Mutating an antibody Fv against a Dyadobacter HMA domain-containing protein

The target is an HMA domain-containing protein from Dyadobacter, or possibly one domain of it. The site spans two helices and the neighbouring loops and strand, mixing nonpolar patches with polar and charged side chains.

Target sequence: MVEIFKTNVEKPNQARILINLIQLTFNGYAATFDLEDCDKVLRIKSADCEICAKSVIRVIRQSGFQAEILEDENQTTTLYSTKLSSLFQ

Starting antibody Fv: VH: EVQLVQSGAEVKKPGESLRISCKGSGYNLLGYKKEWVRQMPGKGLEWMGDINPFLGIITYSPSFQGHVTISADKSISTAYLQWSSLKASDTAMYYCARWLVAADREEKYWGQGTLVTVSS VL: DIVMTQTPLSLPVTPGEPASISCKSSQSLKLPGLDEDDLTWYLQKPGQSPQLLIYWGKNLASGVPDRFSGSGSGTDFTLKISRVEAEDVGVYYCQNGLSAVKTFGQGTKLEIK

Backbone model:
């Protein structure tokens, strides 16, 4: 499972601290930042469980940054792939 | 355990300066925002502002902007609330607070409060 | 700033009976892109610091009895106590968590009549 967030995190050392905090707070989450992206994207991956987006947002906000859900183009791709599979059945 | 310990009660005269403190201890891996809340005698809670010690960003309620100063010393996990010139209307209980997010729940920690009395 | 309006301001209750407190915000408290409201409820018992009761509009804080519940969305929120007990006396506050300025409601004093 993957959730993607827009943030205002600017510095790599800030991102490292937040990655560590997220991974300590949420067992089984893997966090990465793309600070080259204009949206300063946070990506959360979890192999076995759903991602609690509101709790991730709380951690980021209560650390002094902003976060919101970024629309996931993968959901559109998944829907398209499912529809294509149905056509070949 | 997370604790917020505030400085002791203060009795002051109008025009005097004052700085009160809120020290966090226990879980301090990453400094969350610390908030200040005023409660005047017999009145409700009023959010005054908060500080992000990591970024140094301070947000004030419009009601308190220019009337108090919020600051922090992140090296000792301490937030401050300061007046340059106290008024009798500053008589109140002052609380600090912060969030803690755990894996399956969220918690809000509150200091014990600092009573400030400004006698005219 | 988001204005938070609580009703009633005073709530006398007979022990064992239900209680209901309304909190209305001047703007939606819903997170962008999520069906979650950043509304918090606190109880301040006599002579004590406030304590967290409910976060995200409906989640009970640790140690809060299940006779407490939160509901509502957007701008209209409700705290309910299914059976009031003597230990529930105090002042209840809602708080906006969404905006930069985290305004409180005026408070609702719950007391045993």
């Amino acid at each position: 499972m993957v959730e993607i967030f827009k943030t205002n995190v600017e510095k790599p050392n800030q991102a490292r601290i937040l990655i560590n905090l997220i991974q300590l707070t949420f067992n089984g989450y893997a966090a990465t930042f793309d600070l080259e992206d204009c949206d300063k994207v946070l990506r959360i991956k979890s192999a076995d469980c759903e991602i609690c987006a509101k709790s991730v947002i709380r951690v980021i906000r209560q650390s002094g940054f902003q976060a919101e859900i970024l629309e996931d183009e993968n959901q559109t791709t998944t829907l398209y792939s499912t529809k294509l599979s149905s056509l070949f059945q | 355990e997370v604790q917020l310990v505030q400085s002791g009660a203060e009795v002051k005269k109008p025009g005097e300066s004052l700085r009160i403190s809120c020290k966090g201890s226990g879980y301090n891996l990453l400094g969350y925002k610390k908030e200040w809340v005023r409660q005047m005698p017999g009145k409700g809670l009023e959010w005054m502002g908060d500080i992000n010690p990591f970024l140094g960003i301070i947000t004030y309620s419009p009601s308190f902007q220019g009337h108090v100063t919020i600051s922090a010393d992140k090296s000792i996990s301490t937030a401050y609330l300061q007046w340059s010139s106290l008024k009798a209307s500053d008589t109140a209980m002052y609380y600090c607070a912060r969030w803690l997010v755990a894996a399956d729940r969220e918690e809000k920690y509150w200091g014990q409060g600092t009573l400030v009395t400004v006698s005219s | 700033d988001i204005v938070m309006t609580q009703t009633p301001l005073s709530l006398p209750v007979t022990p064992g009976e239900p209680a209901s407190i309304s909190c209305k915000s001047s703007q939606s408290l819903k997170l962008p892109g999520l069906d979650e409201d950043d509304l918090t409820w606190y109880l301040q018992k006599p002579g004590q610091s406030p304590q967290l009761l409910i976060y995200w509009g409906k989640n009970l804080a640790s140690g809060v009895p299940d006779r407490f519940s939160g509901s509502g969305s957007g701008t209209d929120f409700t705290l309910k106590i299914s059976r009031v007990e003597a230990e529930d006396v105090g002042v209840y506050y809602c708080q906006n968590g969404l905006s930069a300025v985290k305004t409180f409601g005026q408070g609702t004093k719950l007391e045993i009549k």

Residues labelled VH or VL belong to the antibody, and all others to the target. Numbering runs sequentially along each chain and follows no antibody scheme. The structures and outcomes here are computed predictions, plausible but never measured. Each trial mutates the working design, the best so far, and is compared with it.

The first trial is VH p.Tyr32Phe/p.Ala103Pro. VH Tyr32 rests against Leu21 and Gln62, while VH Ala103 forms a backbone hydrogen bond with Thr25. The modelled interaction holds steady, and the pair is not kept. Phenylalanine retains both contacts and adds Val59, while proline, which has no backbone NH, loses the bond and only grazes Thr25 and Phe26. Either both changes are tolerated or their effects cancel.

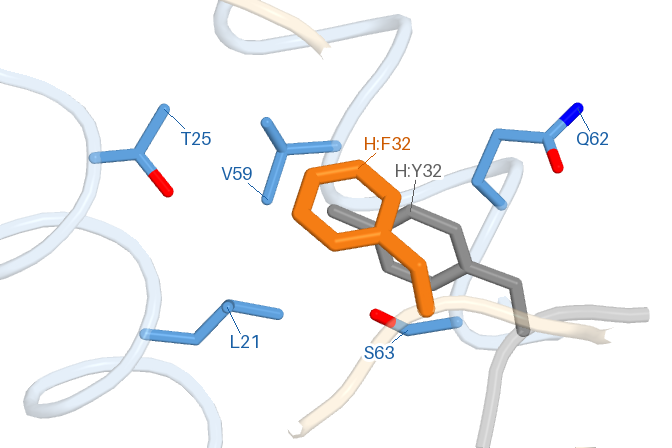
VH p.Tyr32Phe with Leu21, Val59 and Gln62, showing the old side chain in gray, the new one in orange and target residues in blue. Only one of the repeated predictions is pictured each time, with dashes for its possible hydrogen bonds; the discussion ignores those that don't recur across predictions.

VH p.Lys33Ser replaces a residue that touches Gly64 and bonds to Gln62 backbone to backbone. The predicted strength stays about level, so lysine remains. Serine preserves that bond and adds another to the Gln62 backbone, suggesting that the main chain matters more here than lysine's charge.

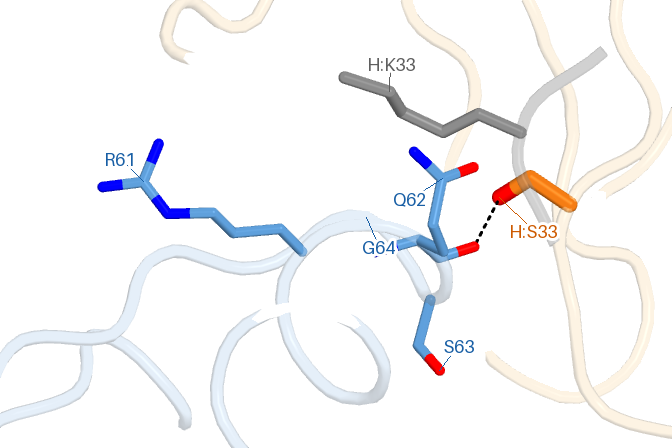
VH p.Lys33Ser with Gln62 and Gly64.

Next, the same lysine changes together with VL Trp56, which lies against Lys54 and Arg58, in VH p.Lys33Tyr/VL p.Trp56Tyr. The modelled interaction gets weaker, and both are dropped. The complex has no reliable predicted arrangement, so contacts cannot explain the loss or assign it to either tyrosine.

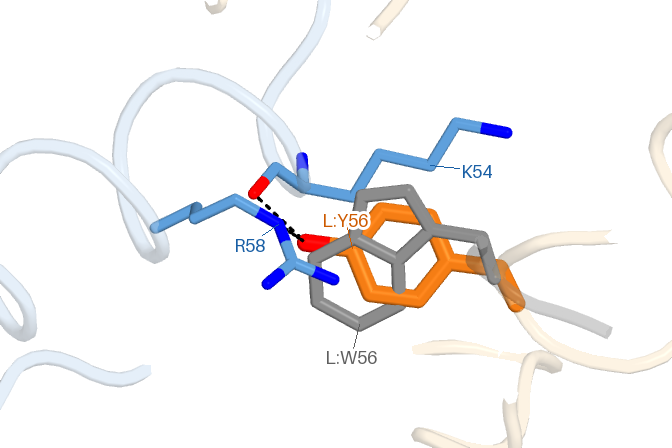
VL p.Trp56Tyr with Lys54 and Arg58.

VH p.Gly31Phe/VL p.Gly57Ala replaces two glycines. The first just brushes Gln62 and Ser63, and the second has no consistent target contact. The modelled interaction gets much stronger, making this the working design. VH Phe31 settles against Ile17 and Leu21, plausibly shielding a nonpolar patch that glycine cannot cover. VL Ala57 still has no lasting contact, but it could influence loop shape, so neither mutation can take sole credit.

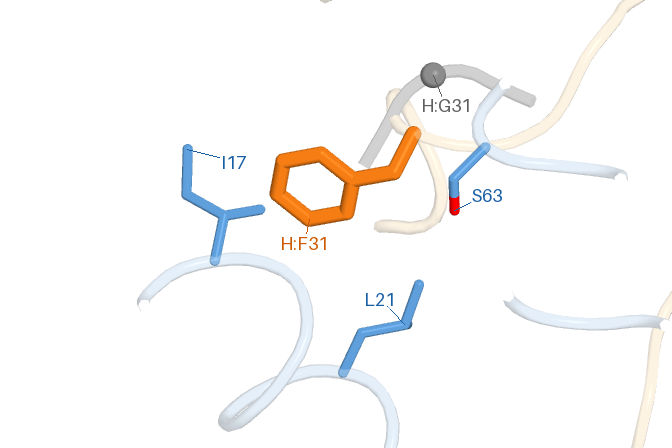
VH p.Gly31Phe with Ile17, Leu21 and Ser63.

VL p.Gly97Gln alters another glycine without a regular partner on the target. Little changes in the modelled interaction, and glycine stays. Glutamine only skims Arg58 and Gln62, probably too lightly to help, and VL Asn59 loses a hydrogen bond to Lys54.

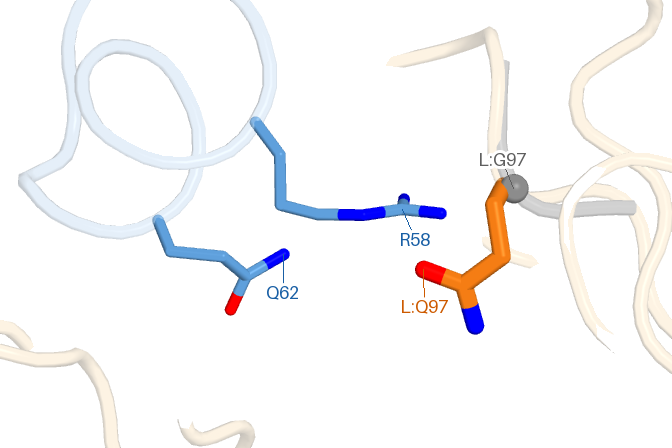
VL p.Gly97Gln with Arg58 and Gln62.

VH p.Asn52Gln lengthens an amide side chain that touches Ser63 and hydrogen-bonds to its backbone. This strengthens the modelled interaction and is carried forward. Glutamine makes the same contacts, so they do not explain the gain, though its extra methylene may allow a more relaxed bond geometry.

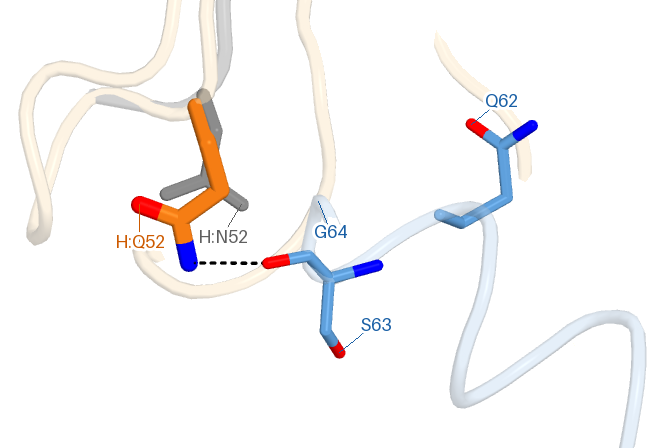
VH p.Asn52Gln with Ser63 and Gly64.

VL p.Leu34Tyr changes a leucine nestled against Ala53 and Ile69. The modelled interaction weakens, so leucine is retained. Tyrosine reaches both residues and Lys54 as well, but a rigid ring with a polar tip may fit this nonpolar spot less well. Touching more residues need not mean a better fit.

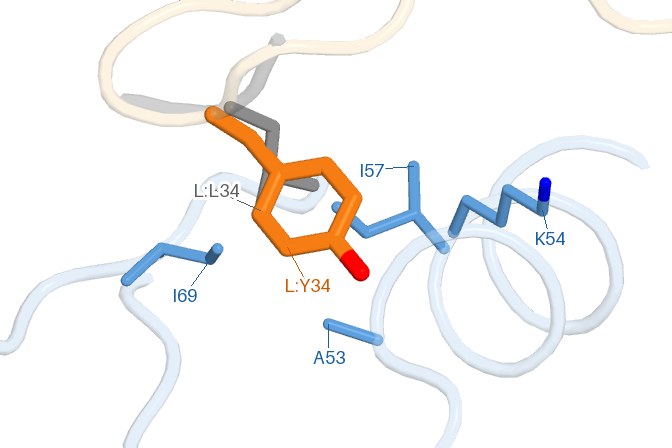
VL p.Leu34Tyr with Ala53, Lys54 and Ile69.

In VH p.Phe31Ser/VL p.Asn59Glu, the outgoing phenylalanine covers Ile17 and Leu21, and the asparagine hydrogen-bonds to Lys54. The predicted strength is much the same, and the working design stands. VH Ser31 gives up the nonpolar contacts but bonds to Ser63 through its backbone, while VL Glu59 forms a salt bridge with Lys54. The new polar contacts may offset the lost packing, or the ring may matter less than it first appears.

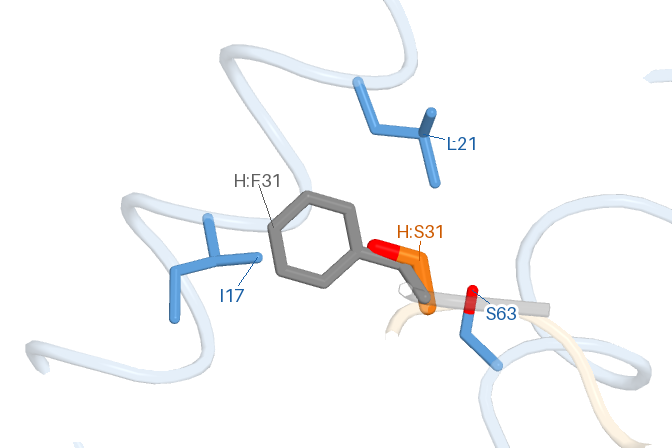
VH p.Phe31Ser with Ile17, Leu21 and Ser63.

VH p.Trp99Phe shrinks an aromatic residue that leans on Arg58 and Gln62. The modelled interaction is essentially unchanged, and tryptophan stays. Phenylalanine keeps only Gln62, so this position's contact with Arg58 seems dispensable, perhaps because other antibody residues also hold that arginine.

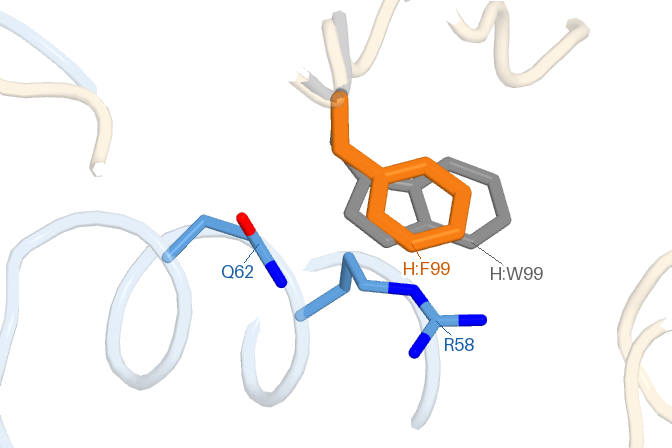
VH p.Trp99Phe with Arg58 and Gln62.

VH p.Leu55Glu/p.Glu106Pro replaces a leucine touching Phe65 and a glutamate salt-bridged to Arg58. A weaker modelled interaction results, and the pair is discarded. VH Glu55 contacts Gln14 instead of Phe65, and VH Pro106 still touches Arg58 but cannot pair with its charge. Losing either the nonpolar contact or the salt bridge could be responsible.

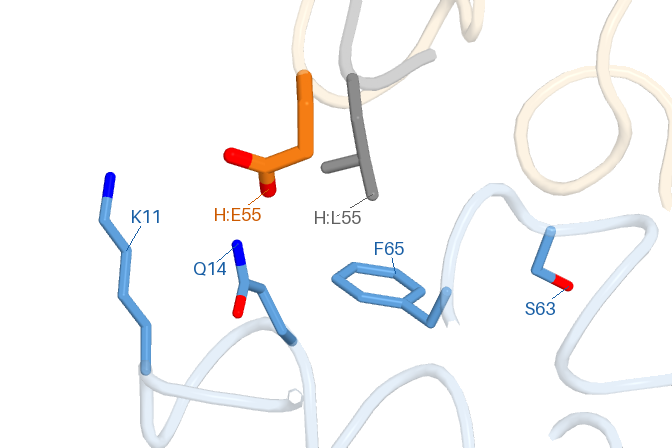
VH p.Leu55Glu with Gln14 and Phe65.

VH p.Tyr32Asp changes the tyrosine lying against Leu21 and Gln62. The modelled interaction gets much weaker, so the mutation is set aside. Aspartate finds no stable contact, and its neighbours shift, with VH Phe31 leaving Ile17 and VH Lys33 losing its backbone-to-backbone bond with Gln62. Since phenylalanine is tolerated in the earlier pair, the ring probably supports this stretch of the loop in a way that a short, charged side chain cannot.

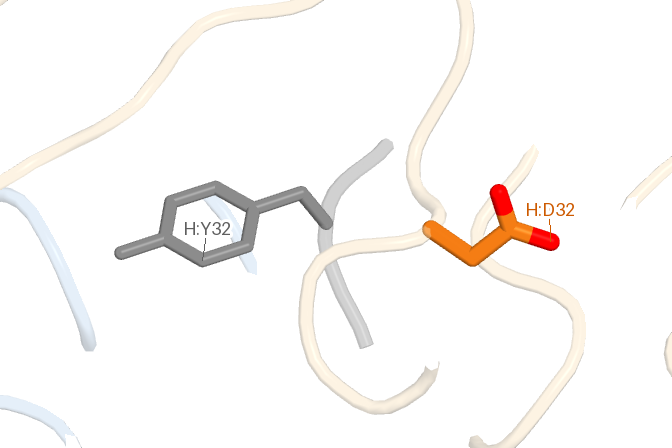
VH p.Tyr32Asp, with the old antibody superimposed on the new pose.

VH p.Ala103Arg/VL p.Pro32Lys involves an alanine that now only grazes Thr25 and Phe26, and a proline that rests on Glu68. The modelled interaction gets stronger, and both mutations join the working design. VH Arg103 hydrogen-bonds to the Asn27 backbone, while VL Lys32 keeps the Glu68 contact and adds a salt bridge. Both long side chains find polar partners at the edges of the site, which likely explains the gain, although their shares cannot be separated.

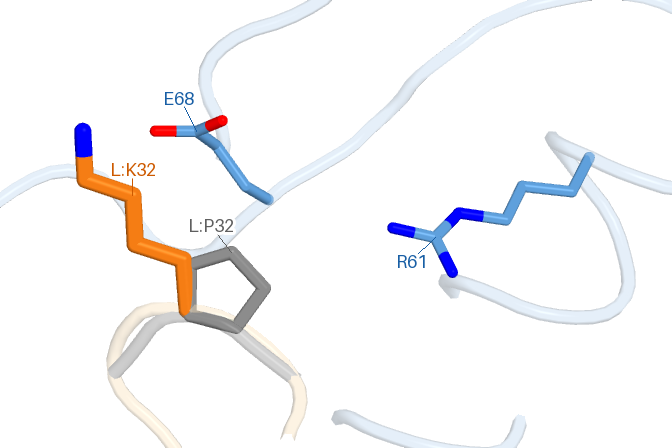
VL p.Pro32Lys with Arg61 and Glu68.

VH p.Phe31Leu/VL p.Leu31Arg changes residues that at this stage touch Ile17 and Lys54, respectively. The pair weakens the modelled interaction and is not adopted. VH Leu31 covers Ile17 and Leu21 and bonds to Ser63 through its backbone. VL Arg31 lies against Ile57 and Arg61, bringing two positive charges together. Repulsion is a plausible cause, but this trial does not isolate it.

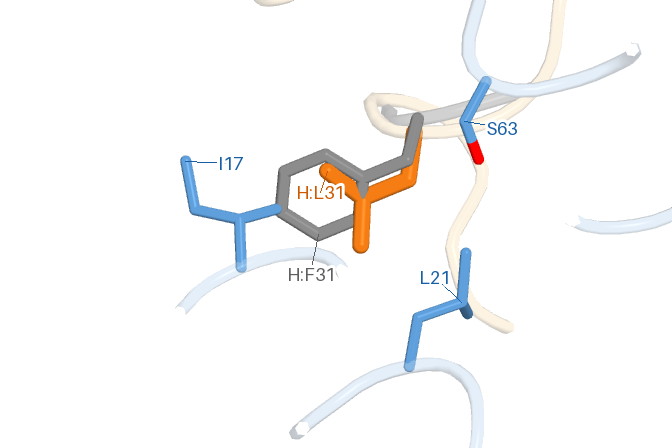
VH p.Phe31Leu with Ile17, Leu21 and Ser63.

VL p.Gly97Thr returns to a glycine that has no persistent target contact. The predicted strength hardly moves, and the working design is unchanged. Threonine only brushes Arg58, so, like glutamine, it seems to engage the target too little to matter.

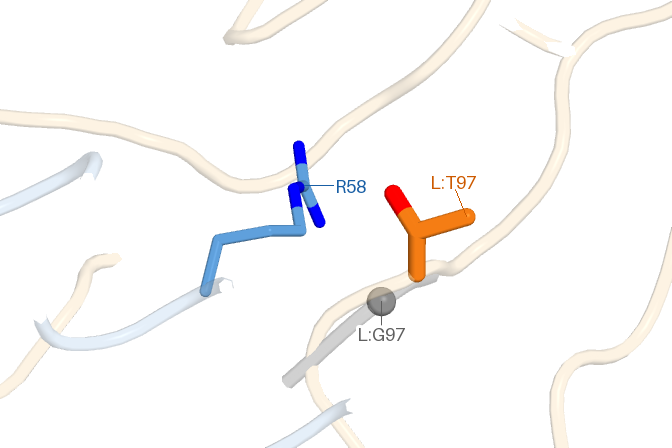
VL p.Gly97Thr with Arg58.

VH p.Glu106Thr replaces only the glutamate that lies against Arg58 and pairs with its charge. The modelled interaction becomes far weaker, and glutamate stays. Threonine hydrogen-bonds to Arg58, but in the same loop VH Trp99 loses Arg58 and VH Val101 loses Thr25. A short neutral side chain apparently cannot replace the salt bridge, which may also position the loop. This agrees with the loss seen in the pair containing VH Pro106.

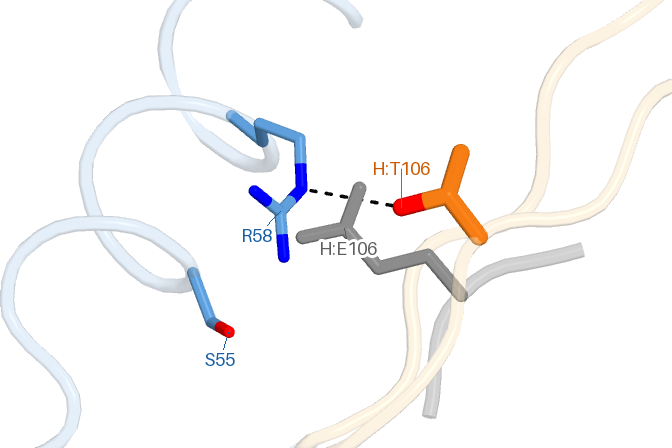
VH p.Glu106Thr with Ser55 and Arg58.

VL p.Leu34Val/p.Tyr55Arg alters the leucine on Ala53 and Ile69 and a framework tyrosine that scarcely reaches Arg58. The modelled interaction weakens sharply, and neither mutation is kept. Valine holds Ile69 but loses Ala53, while the new arginine remains at the fringe of Arg58. Poorer filling, added positive charge near the basic helix, or disturbed support for the loops could each contribute.

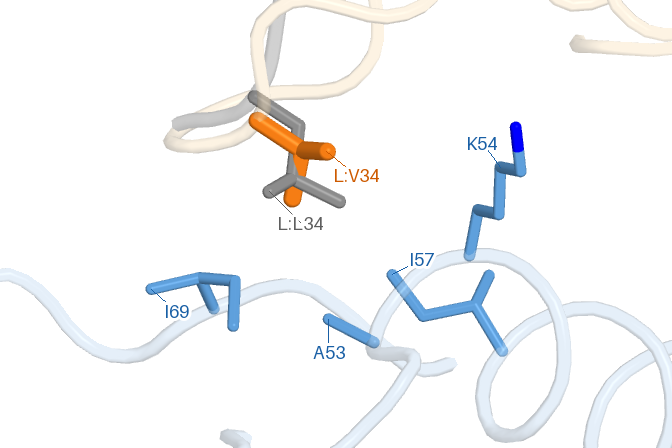
VL p.Leu34Val with Ala53 and Ile69.

The best design overall carries VH p.Gly31Phe/p.Asn52Gln/p.Ala103Arg and VL p.Pro32Lys/p.Gly57Ala. Its modelled interaction is much stronger than that of the starting antibody, and its interface is predicted with confidence.

Final sequence: VH: EVQLVQSGAEVKKPGESLRISCKGSGYNLLFYKKEWVRQMPGKGLEWMGDIQPFLGIITYSPSFQGHVTISADKSISTAYLQWSSLKASDTAMYYCARWLVARDREEKYWGQGTLVTVSS VL: DIVMTQTPLSLPVTPGEPASISCKSSQSLKLKGLDEDDLTWYLQKPGQSPQLLIYWAKNLASGVPDRFSGSGSGTDFTLKISRVEAEDVGVYYCQNGLSAVKTFGQGTKLEIK

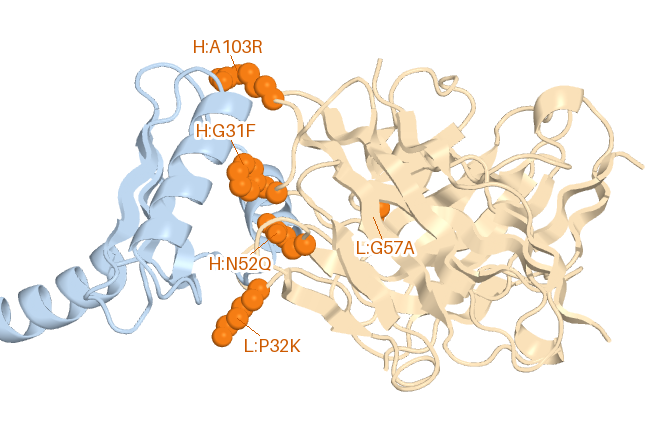
The whole final complex, with the target in pale blue, the antibody in pale orange and side chains that differ from the start as orange spheres.

Against this target, the predictions favor acidic residues facing the basic helix. The clearest case is VH Glu106 on Arg58, while VL Asp38 on Arg58 and VL Glu36 on Lys54 follow the same pattern but are never varied. They also favor an aromatic ring at VH 32 beside Gln62, leucine at VL 34 against Ala53 and Ile69, and glutamine at VH 52 bonding to the Ser63 backbone.

With less certainty, because the mutations come in pairs, they favor phenylalanine at VH 31 over Ile17, alanine at VL 57, and long basic side chains at VH 103 and VL 32 reaching Asn27 and Glu68. VH 33 tolerates serine, VH 99 tolerates phenylalanine, and neither substitution at VL 97 helps. The predictions argue against removing the charge at VH 106, putting aspartate at VH 32 or tyrosine at VL 34 and, more tentatively, placing positive charge near Arg58 or Arg61.